Q: The binder covers a largely helical patch of a HEPN domain-containing protein from Flavobacteriales.

The target's sequence is: METEAIKYFVNAAQKLDQANKELFKPEEDIVTYLVCKNSQYAIENYLKGYLLRKGIEPNEHQTIDGLYEQCKIINKDFEKVDLSEFNCKSSLDLDSKYCNNVSKVNKCFDAADSLDTFLRQQKII

The starting design, a 65-residue minibinder, is: MSIEERIAIAEEILETLQEMLAELEKAEADDSISDDEKRYIERLMNLVFILIRAVRFVIRQLQAQ

A model of the two together, with the target as the first chain:
Amino acid sequence: METEAIKYFVNAAQKLDQANKELFKPEEDIVTYLVCKNSQYAIENYLKGYLLRKGIEPNEHQTIDGLYEQCKIINKDFEKVDLSEFNCKSSLDLDSKYCNNVSKVNKCFDAADSLDTFLRQQKII
Amino acid sequence: MSIEERIAIAEEILETLQEMLAELEKAEADDSISDDEKRYIERLMNLVFILIRAVRFVIRQLQAQ
């Protein structure tokens, strides 16, 4: 479980970095879909890694909402990470219409970045 | 200034930026504003997101020391 948790955390951090690098491009060059996909992947993997570290096997088919609620039950401080406005929580394919606007993908990235910061502040990663 | 004091200052700045973002989101949702005002608010929000990312980067660098 510890080794698997570390793999989730490493994967999440790499995807967060990829999303961050995309956002540094000029606005007209940003592939907004990639920012959202990488941010969603980072959130899912951070939450799964946390659950594994706490001895809970994450369900492969759980939504971000389900993972987040499990994390809040274990550690109430997760309430400080606001994922309620992360509208890219559904299927990762082309169904997320919120990921075609730079302003909205900034919100997706901010949610993922805030989770990374929270986990580092808590000394979890 | 100690590393811990620098982190605390950066966290205070982050909190202020997050409050600014929340106020800008409220202003953007206001039905009475013009399209030009909405675009201006969106540009301000994008700037605040850039500043938040920069401040979080500083915190991470300080924590790595």

What does that surface offer?

A: Mainly a helical stretch from target Val102 to Gln121, with polar Asn106, acidic Asp110, Asp113 and Asp116, and basic Lys107 and Arg120. Beside them lie hydrophobic Leu23 and Phe109. The binder meets this patch mostly with its second helix. All structures and binding effects here are computed estimates, untested by experiment.

Q: With R6Q and L44E, is binding to the target tightened or loosened?

A: Seemingly neither, in the prediction. Binder positions 6, in the first helix, and 44, in the second, make no lasting target contact before or after. A hydrogen bond from binder Glu11 to target Gln121 disappears at no evident cost. Neither substitution is kept.

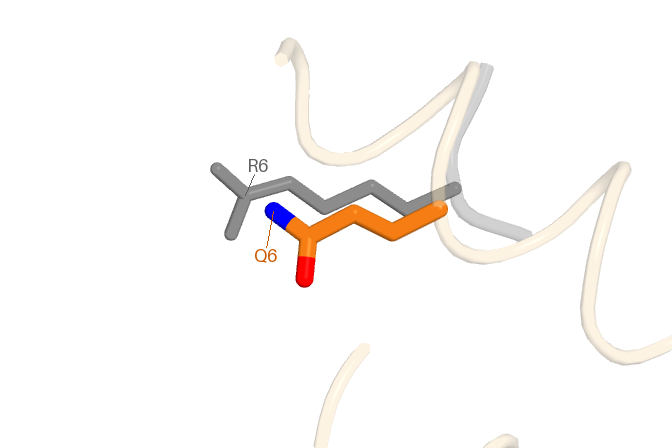
R6Q, with no target residue near enough to draw; close-ups show old side chains in gray, new ones in orange and target residues in blue. These views use one predicted model apiece and draw its polar contacts as dashes; some don't hold up in repeat predictions, and the text doesn't count them.

Q: How does binding shift, if at all, with F49Y and I52N?

A: The predicted shift is downward. In the binder's second helix, Phe49 lies against target Asn106, Lys107 and Asp110, while Ile52 only grazes Asp110. The variant has no reliable placement on the target, and the loss can't be assigned to either substitution alone. The starting design stays.

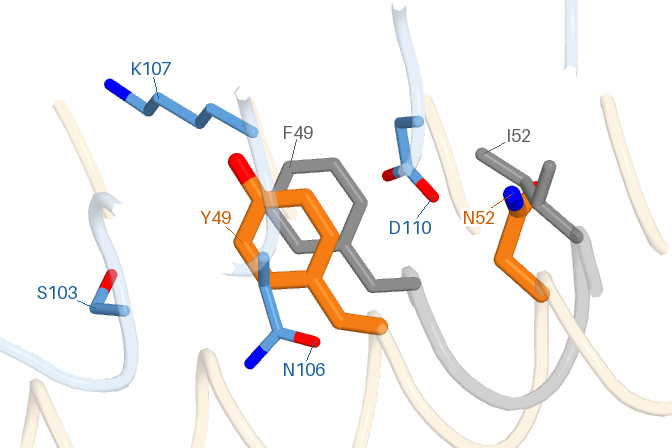
F49Y and I52N, with target Ser103, Asn106, Lys107 and Asp110.

Q: Evaluate I52H: better binder, worse binder, or equivalent?

A: A worse binder, as modeled, with an uncertain position on the target. Ile52's faint contact with target Asp110 hardly explains that. Perhaps a mostly uncharged histidine ring fits awkwardly there while offering the acid little attraction. It is dropped.

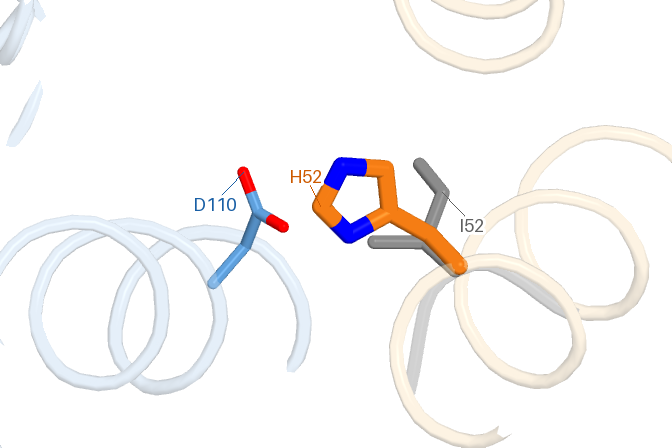
I52H laid onto the earlier design's pose, with target Asp110.

Q: Does R60K tighten or loosen binding?

A: It tightens it, by the look of the model. Binder Arg60, late in the second helix, forms salt bridges with target Asp113 and Asp116 and rests against Arg120. Lysine keeps all of that and also touches Thr117. Its slimmer tip may fit better while supplying the same positive charge. This becomes the best design so far.

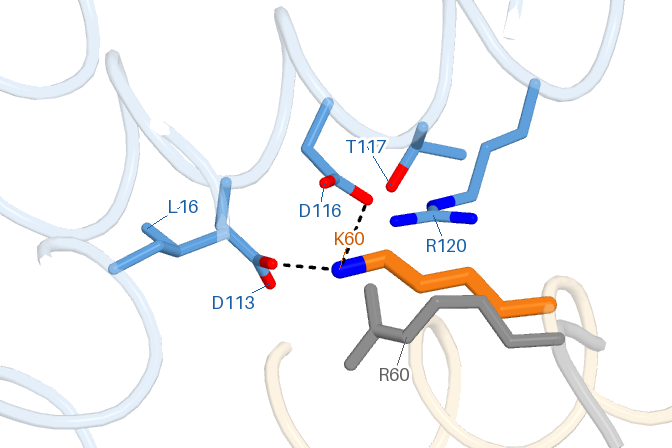
R60K, with target Asp113, Asp116, Thr117 and Arg120.

Q: Which way, if any, does F49W move binding?

A: No real shift is predicted. Tryptophan covers target Asn106, Lys107 and Asp110 just as phenylalanine does, so a larger aromatic ring seems tolerated. Elsewhere, binder Lys60 settles against target Asp116, while binder Asn46 loses its hydrogen bond to target Asn106. The R60K design stays, with Phe49.

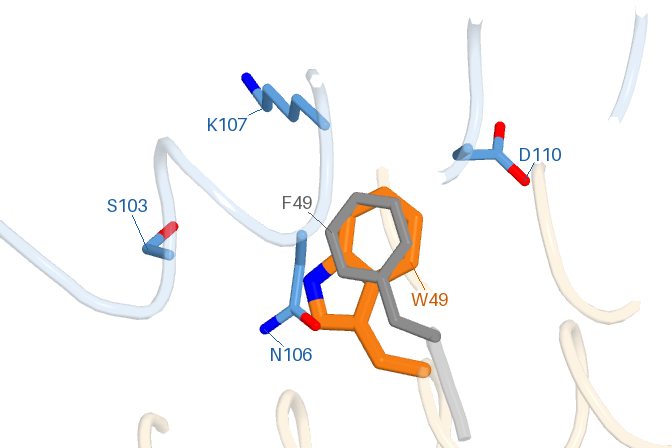
F49W, with target Ser103, Asn106, Lys107 and Asp110.

Q: Is the N46Y variant better, worse or equivalent?

A: Much worse, by prediction. Binder Asn46, a turn before Phe49, touches target Ser103 and hydrogen-bonds to Asn106. With tyrosine, no dependable binding arrangement emerges. A long ring probably can't stand in for the compact amide, so Asn46 stays.

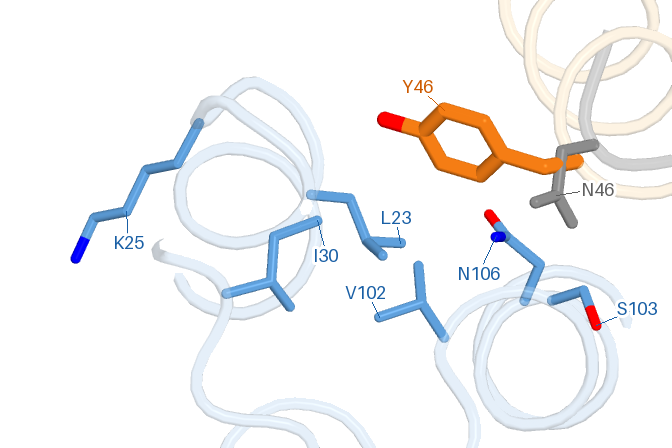
N46Y, with target residues including Val102, Ser103 and Asn106.

Q: With R53M, is binding tightened or loosened?

A: Greatly loosened, the model suggests. Binder Arg53, midway along the second helix, lies against target Leu23 and Phe109 and hydrogen-bonds to Asn106. Methionine could supply hydrophobic contact but can't donate that bond, which may be why the variant finds no clear placement. Arg53 stays.

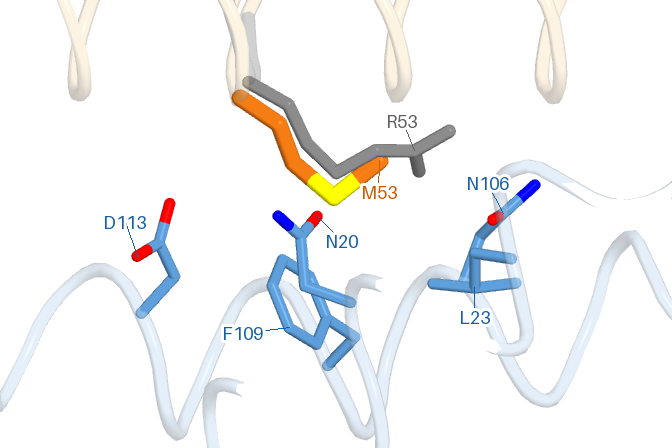
R53M laid onto the earlier design's pose, with target Leu23, Asn106 and Phe109.

Q: Can you tell me whether binding shifts with F49H?

A: It is predicted to shift sharply downward, and the modeled complex becomes unreliable. Histidine is aromatic, but smaller and more polar than phenylalanine or tryptophan. It may cover target Asn106, Lys107 and Asp110 too poorly, and it is not kept.

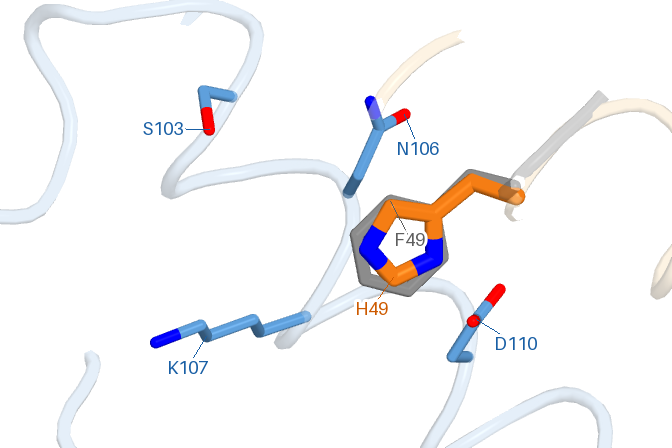
F49H, with target Ser103, Asn106, Lys107 and Asp110.

Q: Evaluate R53G with R56Q: better, worse or equivalent?

A: A much worse binder is expected, with no trustworthy docking. Glycine removes the side chain that reaches target Leu23, Phe109 and Asn106, and tends to weaken helices. A turn along, binder Arg56 forms a salt bridge with target Asp110 and touches Asp113, Ser114 and Thr117; glutamine lacks its charge. Either substitution could be responsible, and both are dropped.

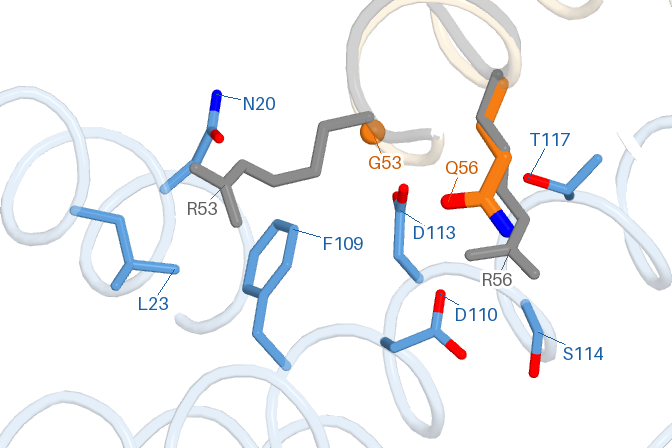
R53G and R56Q laid onto the earlier design's pose, with target Leu23, Phe109, Asp110, Asp113, Ser114 and Thr117.

Q: Does N46F tighten or loosen binding?

A: It loosens it markedly, going by the prediction, and leaves the binder's placement in doubt. Phenylalanine can't make Asn46's hydrogen bond to target Asn106. The F49W variant loses that bond without evident harm, though, so bulk near target Ser103 may also matter. Asn46 remains.

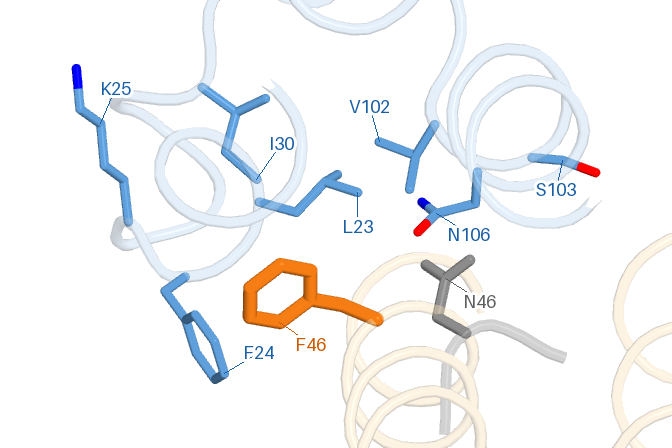
N46F, with target residues including Val102, Ser103 and Asn106.

Q: How does binding shift, if at all, with F49L?

A: Steeply downward, in the model, with no convincing bound arrangement. Leucine is hydrophobic but lacks a broad, flat face to lay over target Asn106, Lys107 and Asp110. Together with the histidine and tryptophan results, this suggests that position 49 needs a sizable aromatic ring. Leucine is discarded.

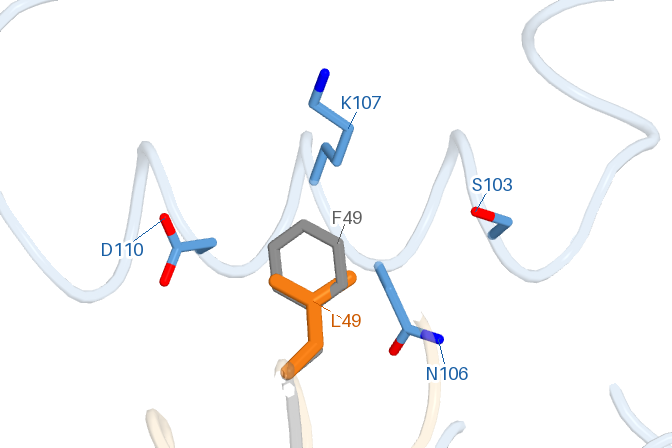
F49L, with target Ser103, Asn106, Lys107 and Asp110.

Q: Is R56K better, worse or equivalent?

A: Far worse, as computed, and the binder can't be placed with confidence. Lysine preserves the charge, but may lack the reach and flat, hydrogen-bonding tip that let Arg56 pair with target Asp110 while lying along Asp113, Ser114 and Thr117. The swap favored at position 60 doesn't transfer, and Arg56 stays.

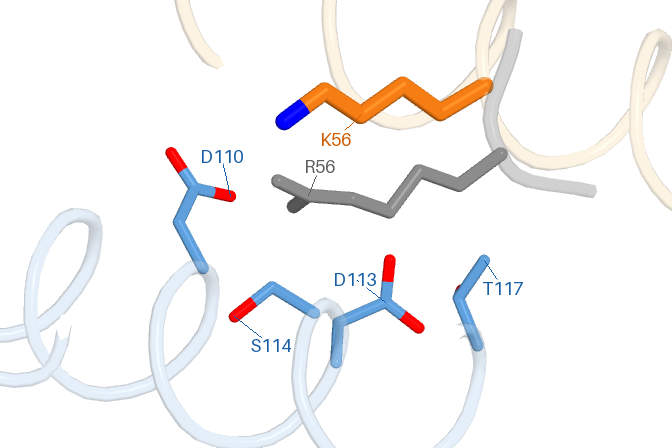
R56K, with target Asp110, Asp113, Ser114 and Thr117.

Q: With E42R and R43K, is binding tightened or loosened?

A: Apparently neither, in the model. Both positions lie early in the binder's second helix. Glu42 touches target Ser103, whereas arginine there holds no steady contact, and position 43 has none with either side chain. This edge of the interface seems tolerant even of a charge reversal. The best design so far still carries only R60K.

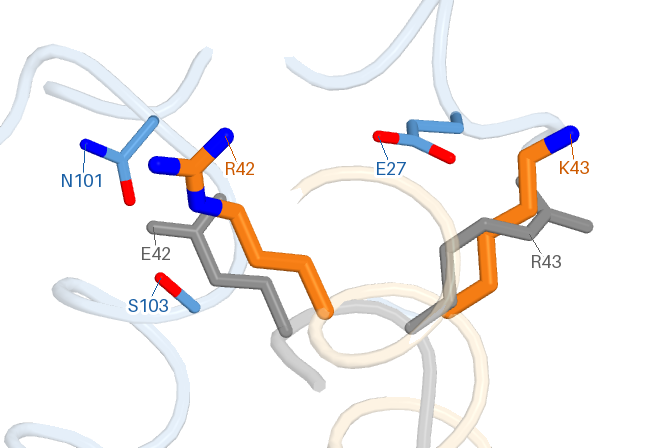
E42R and R43K, with target Glu27, Asn101 and Ser103.

Q: Which way, if any, does binding shift with F49Y and I52K?

A: Upward, by prediction. Tyr49 keeps phenylalanine's contacts with target Asn106, Lys107 and Asp110. Lys52 forms a salt bridge with Asp110, which isoleucine merely brushes. That pairing is a plausible source of the gain, but neither substitution is tested alone, and the earlier F49Y and I52N variant also differs in lacking Lys60. Both join R60K in the best design so far.

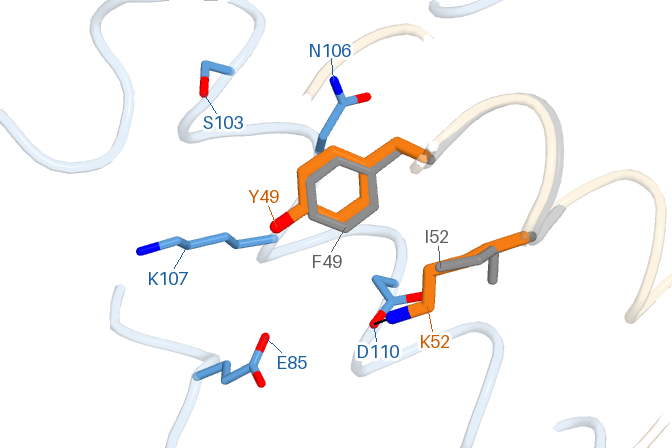
F49Y and I52K, with target Glu85, Ser103, Asn106, Lys107 and Asp110.

Q: Evaluate N46Y on this updated design: better, worse or equivalent?

A: A worse binder, as modeled. This time the complex is defined well enough to show an exchange: Asn46's hydrogen bond to target Asn106 gives way to tyrosine resting on Val102. That contact apparently doesn't make up for losing the small polar side chain, so Asn46 is retained.

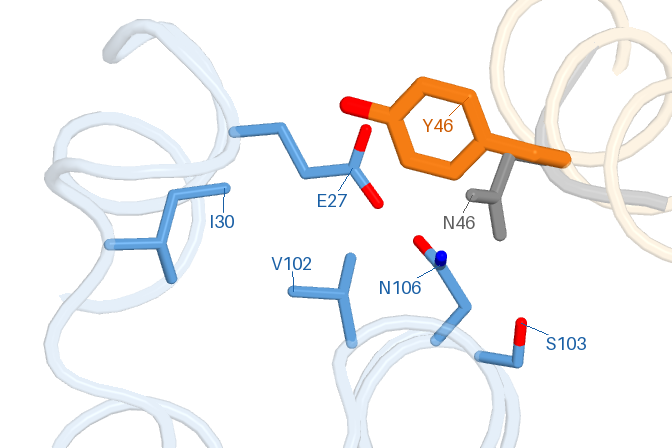
N46Y, with target residues including Val102, Ser103 and Asn106.

Q: And on that same design, does R53M tighten or loosen binding?

A: It loosens it greatly, by the look of the prediction, again leaving no credible placement. Tyr49 and Lys52 don't seem to compensate for losing Arg53's contact with target Leu23 and Phe109 and its hydrogen bond to Asn106. Arg53 stays.

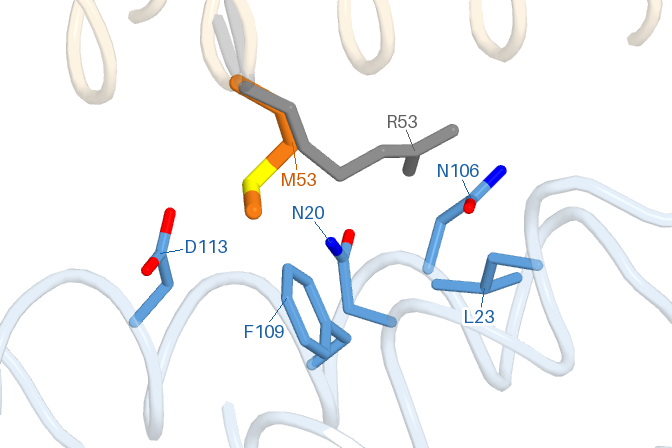
R53M laid onto the earlier design's pose, with target Leu23, Asn106 and Phe109.

Q: How does binding shift, if at all, with Q63L?

A: It is predicted to shift strongly upward. Binder Gln63, near the end of the second helix, touches target Gln121. Leucine contacts both Gln121 and Arg120. Those residues have polar tips but nonpolar stems, which a hydrophobic side chain may cover well, and leucine also favors helices. The substitution is kept.

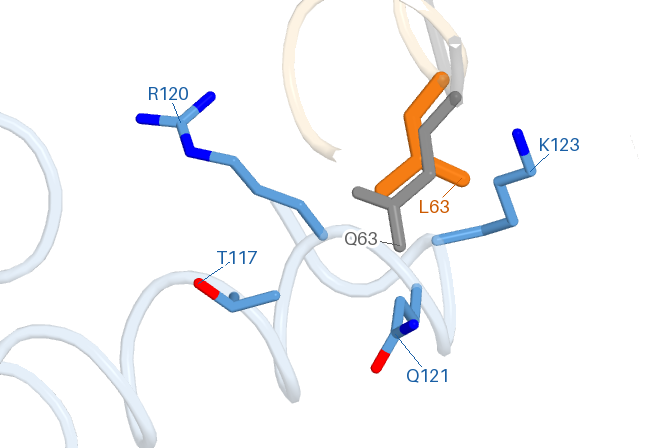
Q63L, with target Thr117, Arg120, Gln121 and Lys123.

Q: Which design is best overall?

A: The one carrying F49Y, I52K, R60K and Q63L. It is predicted to bind far better than the starting design, with a confidently modeled interface.

Its sequence is: MSIEERIAIAEEILETLQEMLAELEKAEADDSISDDEKRYIERLMNLVYILKRAVRFVIKQLLAQ

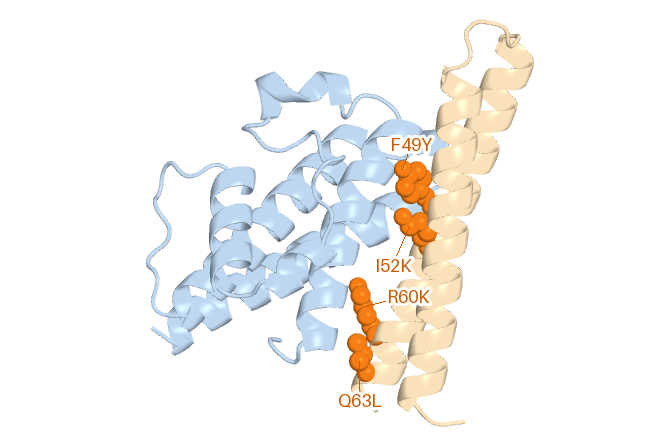
The whole final complex, with the target in pale blue, the binder in pale orange and side chains that differ from the start as orange spheres.

Q: What does this target want from a binder?

A: The predictions favor a helix that presents positive charges to the target's acids: Lys52 to Asp110, Arg56 to Asp110 and Asp113, and Lys60 to Asp113 and Asp116. Shape appears to matter too, since arginine is preferred at binder position 56 and lysine at 60.

Around target Asn106, they favor compact, polar Asn46, a sizable aromatic ring at 49, and Arg53, which combines a hydrogen bond with contact against target Leu23 and Phe109. At the far end, they favor hydrophobic Leu63 against target Arg120 and Gln121. From the first helix, binder Glu11 hydrogen-bonds to target Gln121 and Glu25 pairs with Lys107, though neither is tested by substitution.

The paired substitutions at binder positions 6 and 44, and at 42 and 43, make little predicted difference. The models argue against bulky aromatics at 46, histidine or leucine at 49, histidine at 52, and replacing Arg53 with methionine or Arg56 with lysine.